# Side-chain replacements in a minibinder against a DNA methyltransferase

The target is a site-specific DNA-methyltransferase (adenine-specific), possibly a single domain of it: MGAGSVFLNTDFSRYILADINNDLISLYNIVKLRTEEYVAEARKLFTPENNHPDVYYQFRTEFNQSQDPFRRALLFLYLNRHGYNGLCRYNLRGEFNVPFWSL

The starting design is a 90-residue helical minibinder: NEEEKEEFRRLLRRALLLAMRMRKFLRKMIKAFLKNIKDKSDYSIVREIKDMMRRIIRQFFEIMLKLAKADGEKEIKEEIKEFMEEEEED

The site is mostly helical. Helix 1 of the starting binder lies along target N21, L24, Y28, V31 and T35. Helix 2 runs back from target V39 and R43, past L77, R81 and the loop residue C88, to L17 and T10. All structures and binding changes described here are predictions of a computational model, not observations.

Each variant is made from, and compared with, the best design so far, called the template. Replacements are always in the binder, and the residues they contact belong to the target.

## 1. Positions 33, 49 and 56

The first variant changes F to R at position 33, I to A at position 49 and I to T at position 56. Binder F33 packs against target T35 and V39, I49 against Y38 and L77, and I56 against L24, F76 and N80.

It scores below the template, and the model cannot place it reliably. Each replacement makes a hydrophobic contact residue charged, smaller or more polar, so any of them could be responsible.

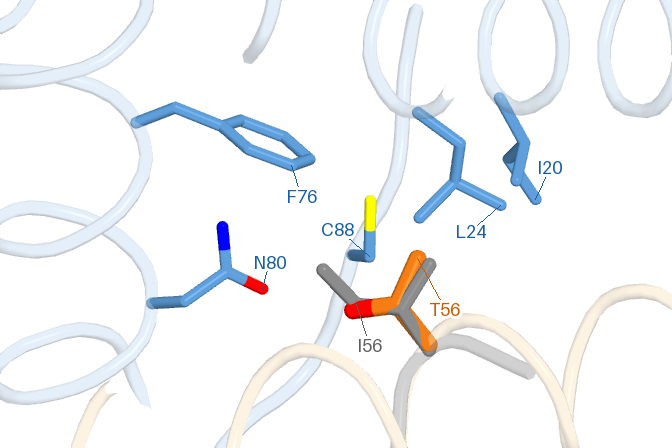
I to T at position 56 near target L24, F76 and N80, with the old side chain gray, the new one orange and target residues blue. Throughout, dashed lines are the polar contacts of just the one model drawn; the text counts only contacts that most of the models share.

## 2. Positions 25, 59 and 60

The replacements are F to L at position 25, Q to M at position 59 and F to Y at position 60. Binder F25 touches target Y28 and K32, Q59 hydrogen-bonds to the C88 backbone, and F60 rests on L17, I20 and N21.

Predicted affinity decreases, again without a dependable pose. Methionine cannot reproduce the glutamine's hydrogen bond, and tyrosine brings a hydroxyl to a largely nonpolar patch, but the effects cannot be separated.

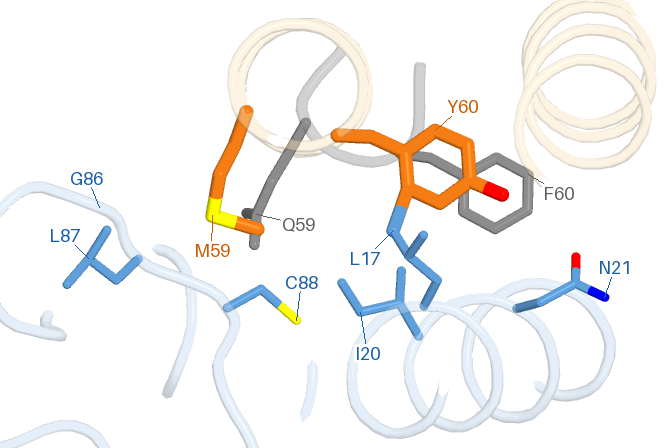
Q to M at position 59 and F to Y at position 60, with target L17, I20, N21 and C88.

## 3. Positions 32 and 36

This variant changes A to I at position 32 and N to R at position 36. Neither original residue, both in helix 1, keeps steady contact with the target.

Predicted affinity increases greatly, and both replacements enter the template. Binder R36 hydrogen-bonds to target T35 and the K32 backbone and packs against T35 and E36, while I32 has no steady partner in this pose. Arginine's reach is a plausible explanation, although the gain belongs to the pair.

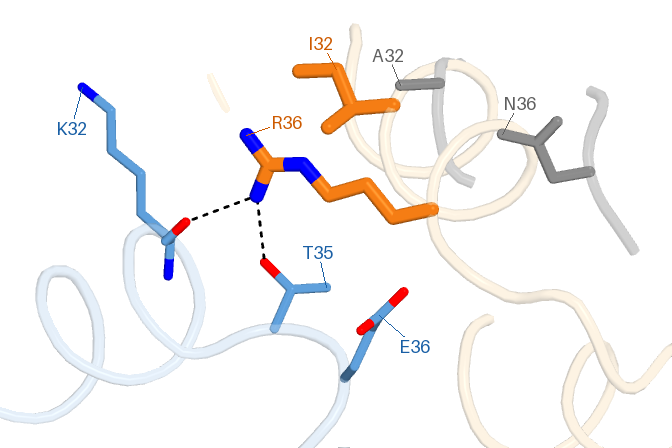
A to I at position 32 and N to R at position 36 near target K32, T35 and E36, with the old binder overlaid on the new pose.

## 4. Positions 33 and 63

Next come F to W at position 33 and I to E at position 63. Binder F33 now lies on target V31, T35 and V39, and I63 on L17.

The combination is predicted to be damaging. The pose shifts, binder W33 loses target V39, and E63 finds no lasting contact. The larger ring may fit poorly, or the carboxylate may be unsuited to a leucine neighbor.

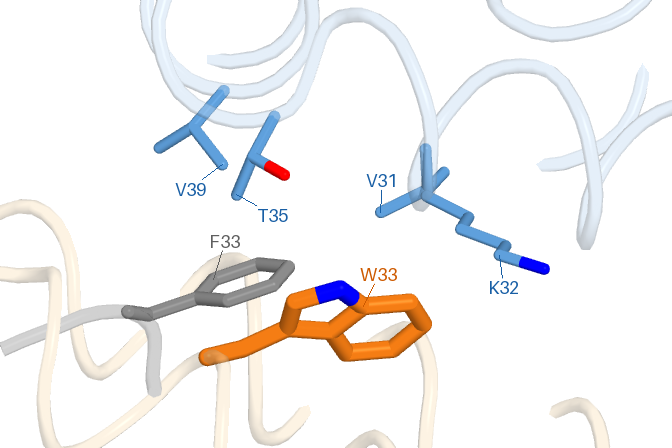
F to W at position 33, with target V31, T35 and V39.

## 5. Positions 8, 46 and 53

The variant combines F to D at position 8, V to T at position 46 and M to L at position 53. Binder F8 packs against target R14, V46 against V39, and M53 against L27 and V31.

It scores below the template. In a shifted pose, binder D8 meets target S5, T46 has no steady partner and L53 only grazes L24. The loss of nonpolar packing at several places probably contributes.

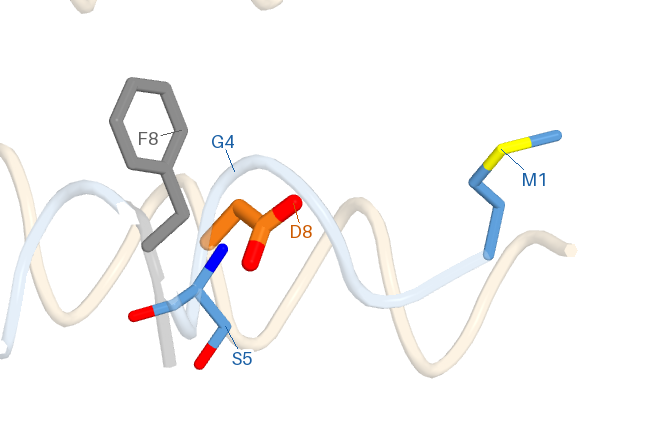
F to D at position 8 near target M1, G4 and S5, with the old binder overlaid on the new pose.

## 6. Position 36

A single replacement changes R to L at position 36, where the arginine hydrogen-bonds to target T35 and the K32 backbone.

Predicted affinity decreases sharply, and no reliable pose emerges. Binder I32 is still present, so it cannot sustain the interface in this variant. Position 36 appears to need a long hydrogen-bond donor, which neither the short asparagine nor the nonpolar leucine supplies.

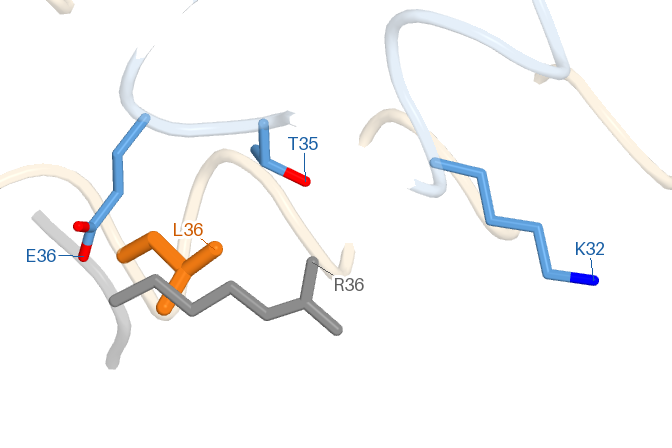
R to L at position 36, with target K32, T35 and E36.

## 7. Positions 37, 48 and 55

Here the changes are I to Y at position 37, E to T at position 48 and R to N at position 55. Binder I37, in a loop, packs against target E36 and V39. E48 forms a salt bridge with target R81, and R55 brushes N80 and R81.

The set is predicted to be tolerated, with no real gain, so the template stays. Binder Y37 keeps the same partners, T48 loses the salt bridge and N55 hydrogen-bonds to the target G86 backbone. Gains and losses may cancel.

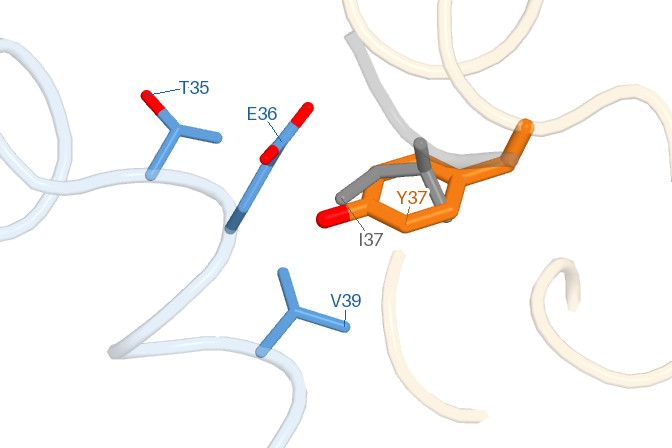
I to Y at position 37, with target T35, E36 and V39.

## 8. Position 49

The replacement is I to P at position 49, in helix 2, where the isoleucine packs against target Y38 and V39.

This variant scores far below the template and cannot be placed with confidence. Proline lacks the amide hydrogen needed within a helix, so it probably distorts helix 2 as well as removing packing surface.

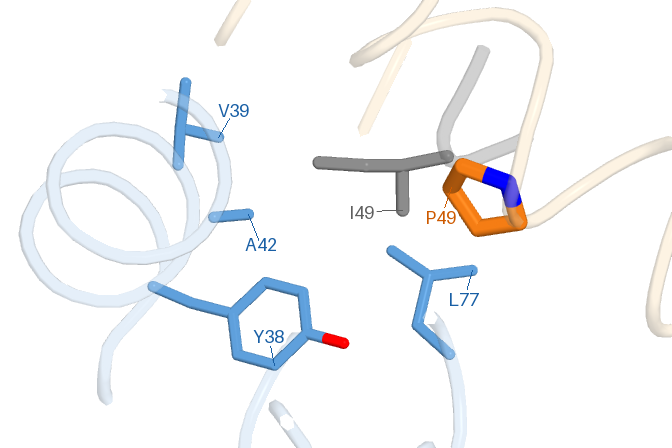
I to P at position 49, with target Y38, V39, A42 and L77.

## 9. Positions 29 and 48

This variant changes M to G at position 29 and E to D at position 48. Binder M29 lightly touches target V31, and E48 pairs with R81.

Predicted affinity decreases. Binder G29 has no steady contact, and the shorter D48 scarcely reaches target R81. Since variant 7 gives up that salt bridge at no net cost, helix destabilization by glycine is a reasonable suspect, though it is not tested alone.

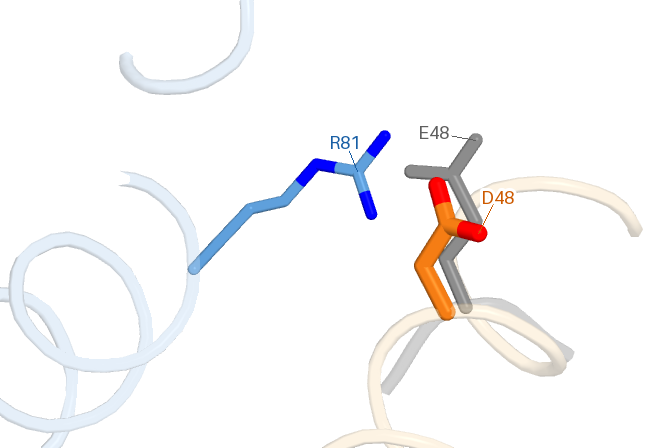
E to D at position 48, with target R81.

## 10. Positions 8 and 52

F to D at position 8 is paired with M to W at position 52. Binder F8 contacts target R14, while M52 sits among F46, L77 and R81.

The pair is predicted to be severely damaging and yields no trustworthy pose. Variant 5 retains a pose with the same aspartate, which suggests that rigid, bulky tryptophan does not fit where flexible methionine does.

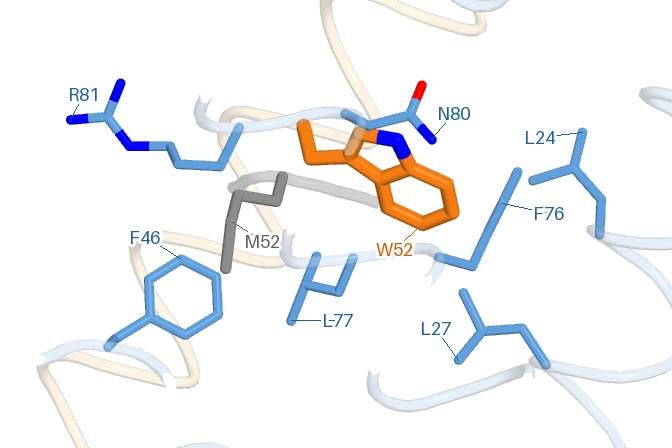
M to W at position 52, with target F46, F76, L77, N80 and R81.

## 11. Position 25

The only change is F to L at position 25, where the ring packs against target Y28, V31 and K32.

Leucine is predicted to be advantageous and joins the template. The pose shifts: binder L25 contacts target L24 and Y28, and binder K28 and M29 also gain Y28, although some contacts earlier in helix 1 disappear. The smaller side chain may let the helix settle better around the tyrosine. Its presence in variant 2 shows how a grouped change can conceal a useful replacement.

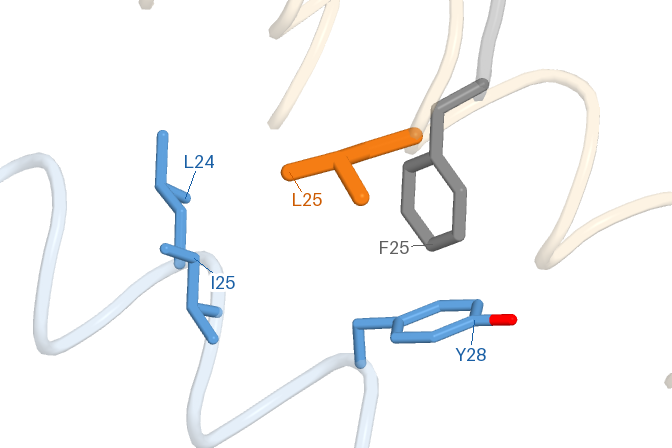
F to L at position 25 near target L24, I25 and Y28, with the old binder overlaid on the new pose.

## 12. Position 25

The next replacement is L to W at position 25, where the leucine rests on target L24 and Y28.

The variant scores below the template. Binder W25 takes up the phenylalanine's former partners, target Y28, V31 and K32, and binder K28 and M29 lose Y28 as the pose shifts. Both aromatic residues thus seem to hold helix 1 in a less favorable position.

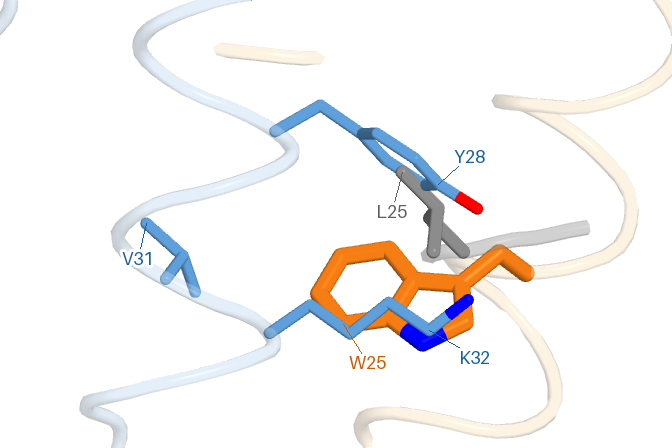
L to W at position 25 near target Y28, V31 and K32, with the old binder overlaid on the new pose.

## 13. Position 15

This variant changes A to L at position 15, in helix 1, where the alanine touches target F12.

Predicted affinity is essentially unchanged, and the alanine stays. Binder L15 contacts target L17 instead, while binder M64 loses F12, so the extra bulk appears merely to exchange contacts.

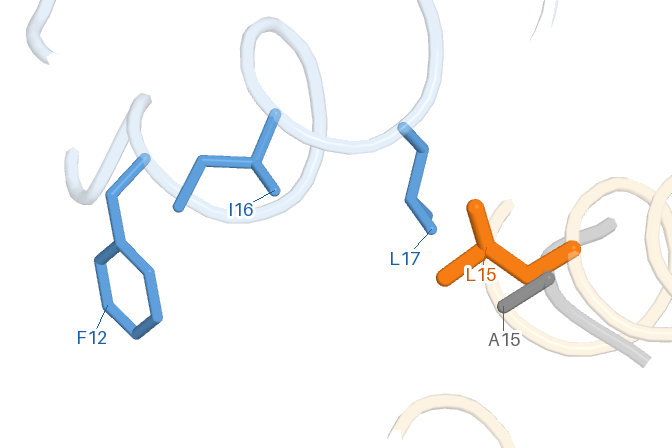
A to L at position 15, with target F12, I16 and L17.

## 14. Positions 7, 42 and 60

The replacements are E to R at position 7, D to L at position 42 and F to I at position 60. Binder E7 has no steady partner, D42 touches target V39 and forms a salt bridge with R43, and F60 packs against I16.

Predicted affinity increases, and all three are carried forward. Binder R7 lies on target F7, L42 on V39, A40 and R43, and I60 on L17. Binder L11 also gains target T10 and R14. Better packing may outweigh the lost salt bridge, but no single replacement can be credited.

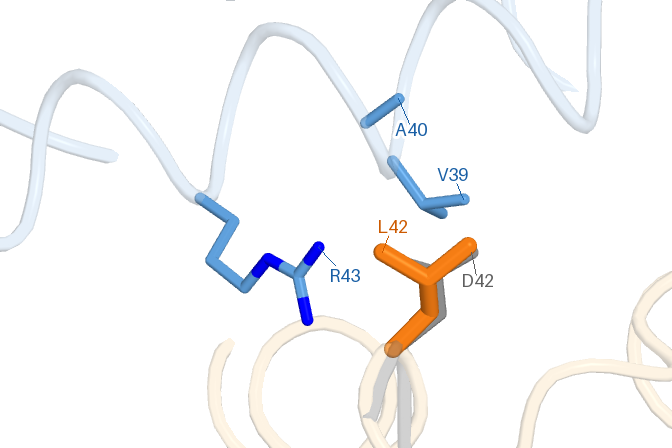
D to L at position 42, with target V39, A40 and R43.

## 15. Positions 15, 67 and 75

The variant combines A to L at position 15, L to M at position 67 and E to A at position 75. Binder A15 just reaches target L17, while L67 and the helix 3 residue E75 have no steady contact.

It scores level with the template and is not retained. Binder L15 packs against target L17, but I60 loses that residue, suggesting another exchange. Positions 67 and 75 remain disengaged.

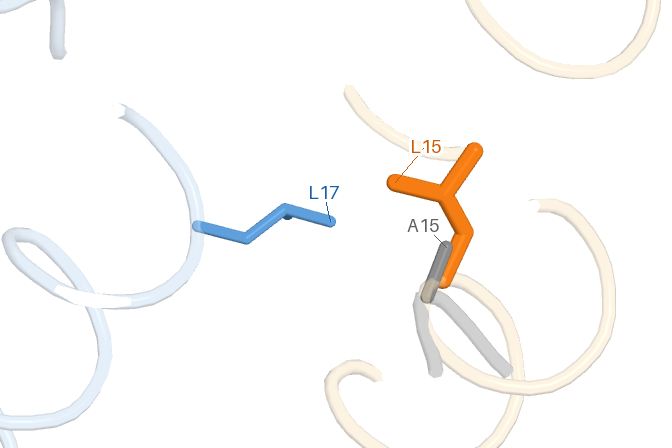
A to L at position 15, with target L17.

## 16. Positions 15, 28 and 49

A to L at position 15 now accompanies K to A at position 28 and I to T at position 49. Binder A15 grazes target L17, K28 packs against Y28, and I49 against L77.

These changes are predicted to be damaging. Binder L15 packs against target L17 and A28 still meets Y28, but T49 hardly touches L77. Because the leucine is neutral elsewhere, positions 28 and 49 are the likelier causes.

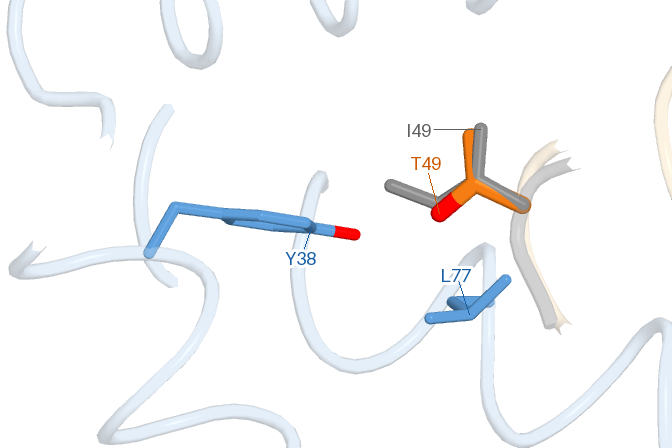
I to T at position 49, with target Y38 and L77.

## 17. Position 49

Here I to T at position 49 is made alone, replacing the side chain that packs against target L77.

Predicted affinity decreases, so this replacement is enough to incur a penalty. Binder T49 again makes only marginal contact with target L77. Threonine is branched like isoleucine but smaller and polar, and probably covers this hydrophobic surface poorly.

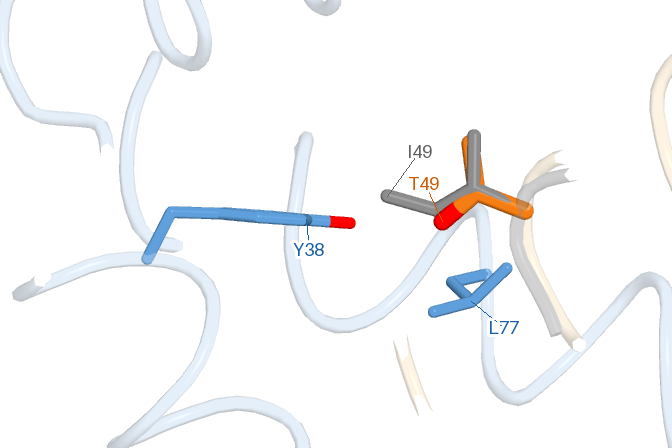
I to T at position 49 as a single replacement, with target Y38 and L77.

## 18. Positions 41 and 67

This variant changes S to A at position 41 and L to M at position 67. Binder S41 hydrogen-bonds to target R43, and L67 has no lasting partner.

It scores below the template. Binder A41 loses the hydrogen bond, while M67 gains contact with target S13. The methionine is tolerated in variant 15, which points to the missing serine hydroxyl without proving it responsible.

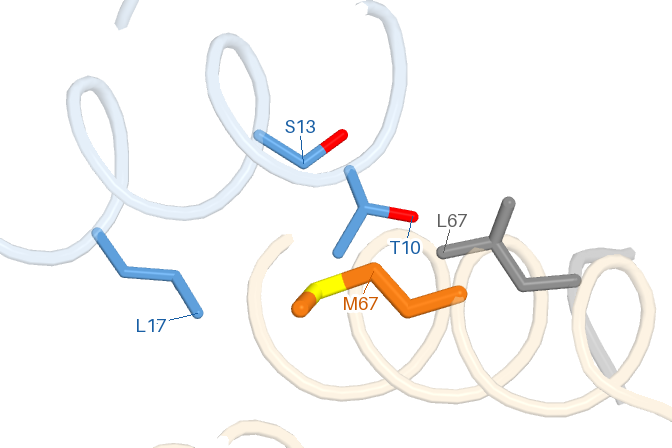
L to M at position 67, with target T10, S13 and L17.

## 19. Position 63

The replacement is I to L at position 63, in helix 2, which has no steady target contact in this template.

Leucine is predicted to be tolerated but brings no benefit, and the template stands. Binder L63 merely brushes target S13, consistent with a peripheral position.

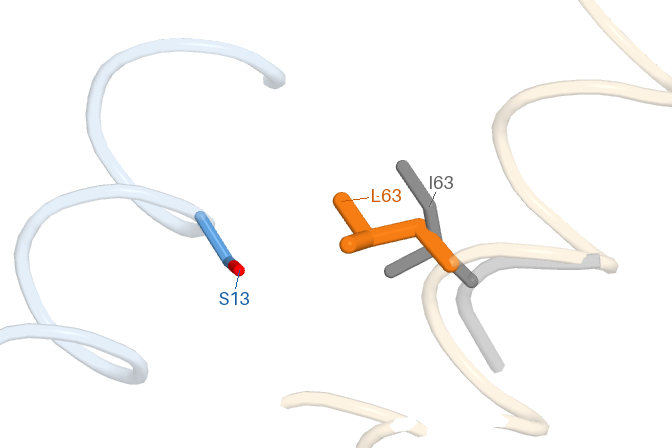
I to L at position 63, with target S13.

## The resulting design

The best design overall is variant 14: NEEEKERFRRLLRRALLLAMRMRKLLRKMIKIFLKRIKDKSLYSIVREIKDMMRRIIRQIFEIMLKLAKADGEKEIKEEIKEFMEEEEED

It differs from the start by binder R7, L25, I32, R36, L42 and I60. It scores far above the starting design, and its interface is predicted with confidence.

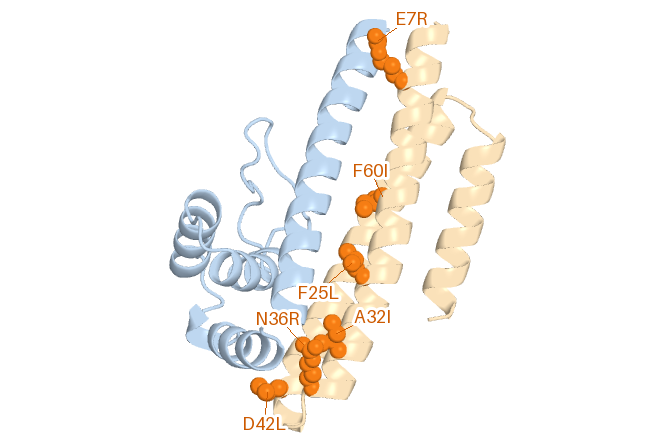
The whole final complex, with the target pale blue, the binder pale orange and side chains that differ from the start as orange spheres.

## What the predictions favor

The predictions favor a hydrophobic interface of moderate-sized side chains, supported by well-placed hydrogen bonds. Single replacements give the clearest evidence. Position 36 favors arginine, which reaches target T35 and the K32 backbone. Position 25 favors leucine over larger aromatics against target Y28. Position 49 favors isoleucine over threonine or proline against target L77.

Grouped replacements support, less directly, binder F33 on target V31, T35 and V39, flexible M52 on F76, L77 and N80, and I56 on I20 and C88. They likewise support binder S41 and Q59 as hydrogen-bond partners for target R43 and the C88 backbone. Binder R7, L42 and I60 are favored as a set, and I32 is retained without a separate test. Positions 15, 63 and 75 gain nothing from the conservative or peripheral changes tried, and the salt bridges from positions 42 and 48 can be given up in some combinations.

On these predictions, a design should avoid proline or glycine within the binding helices, tryptophan at positions 25, 33 and 52, small or polar residues in place of the central hydrophobic contacts, and above all the loss of arginine at position 36.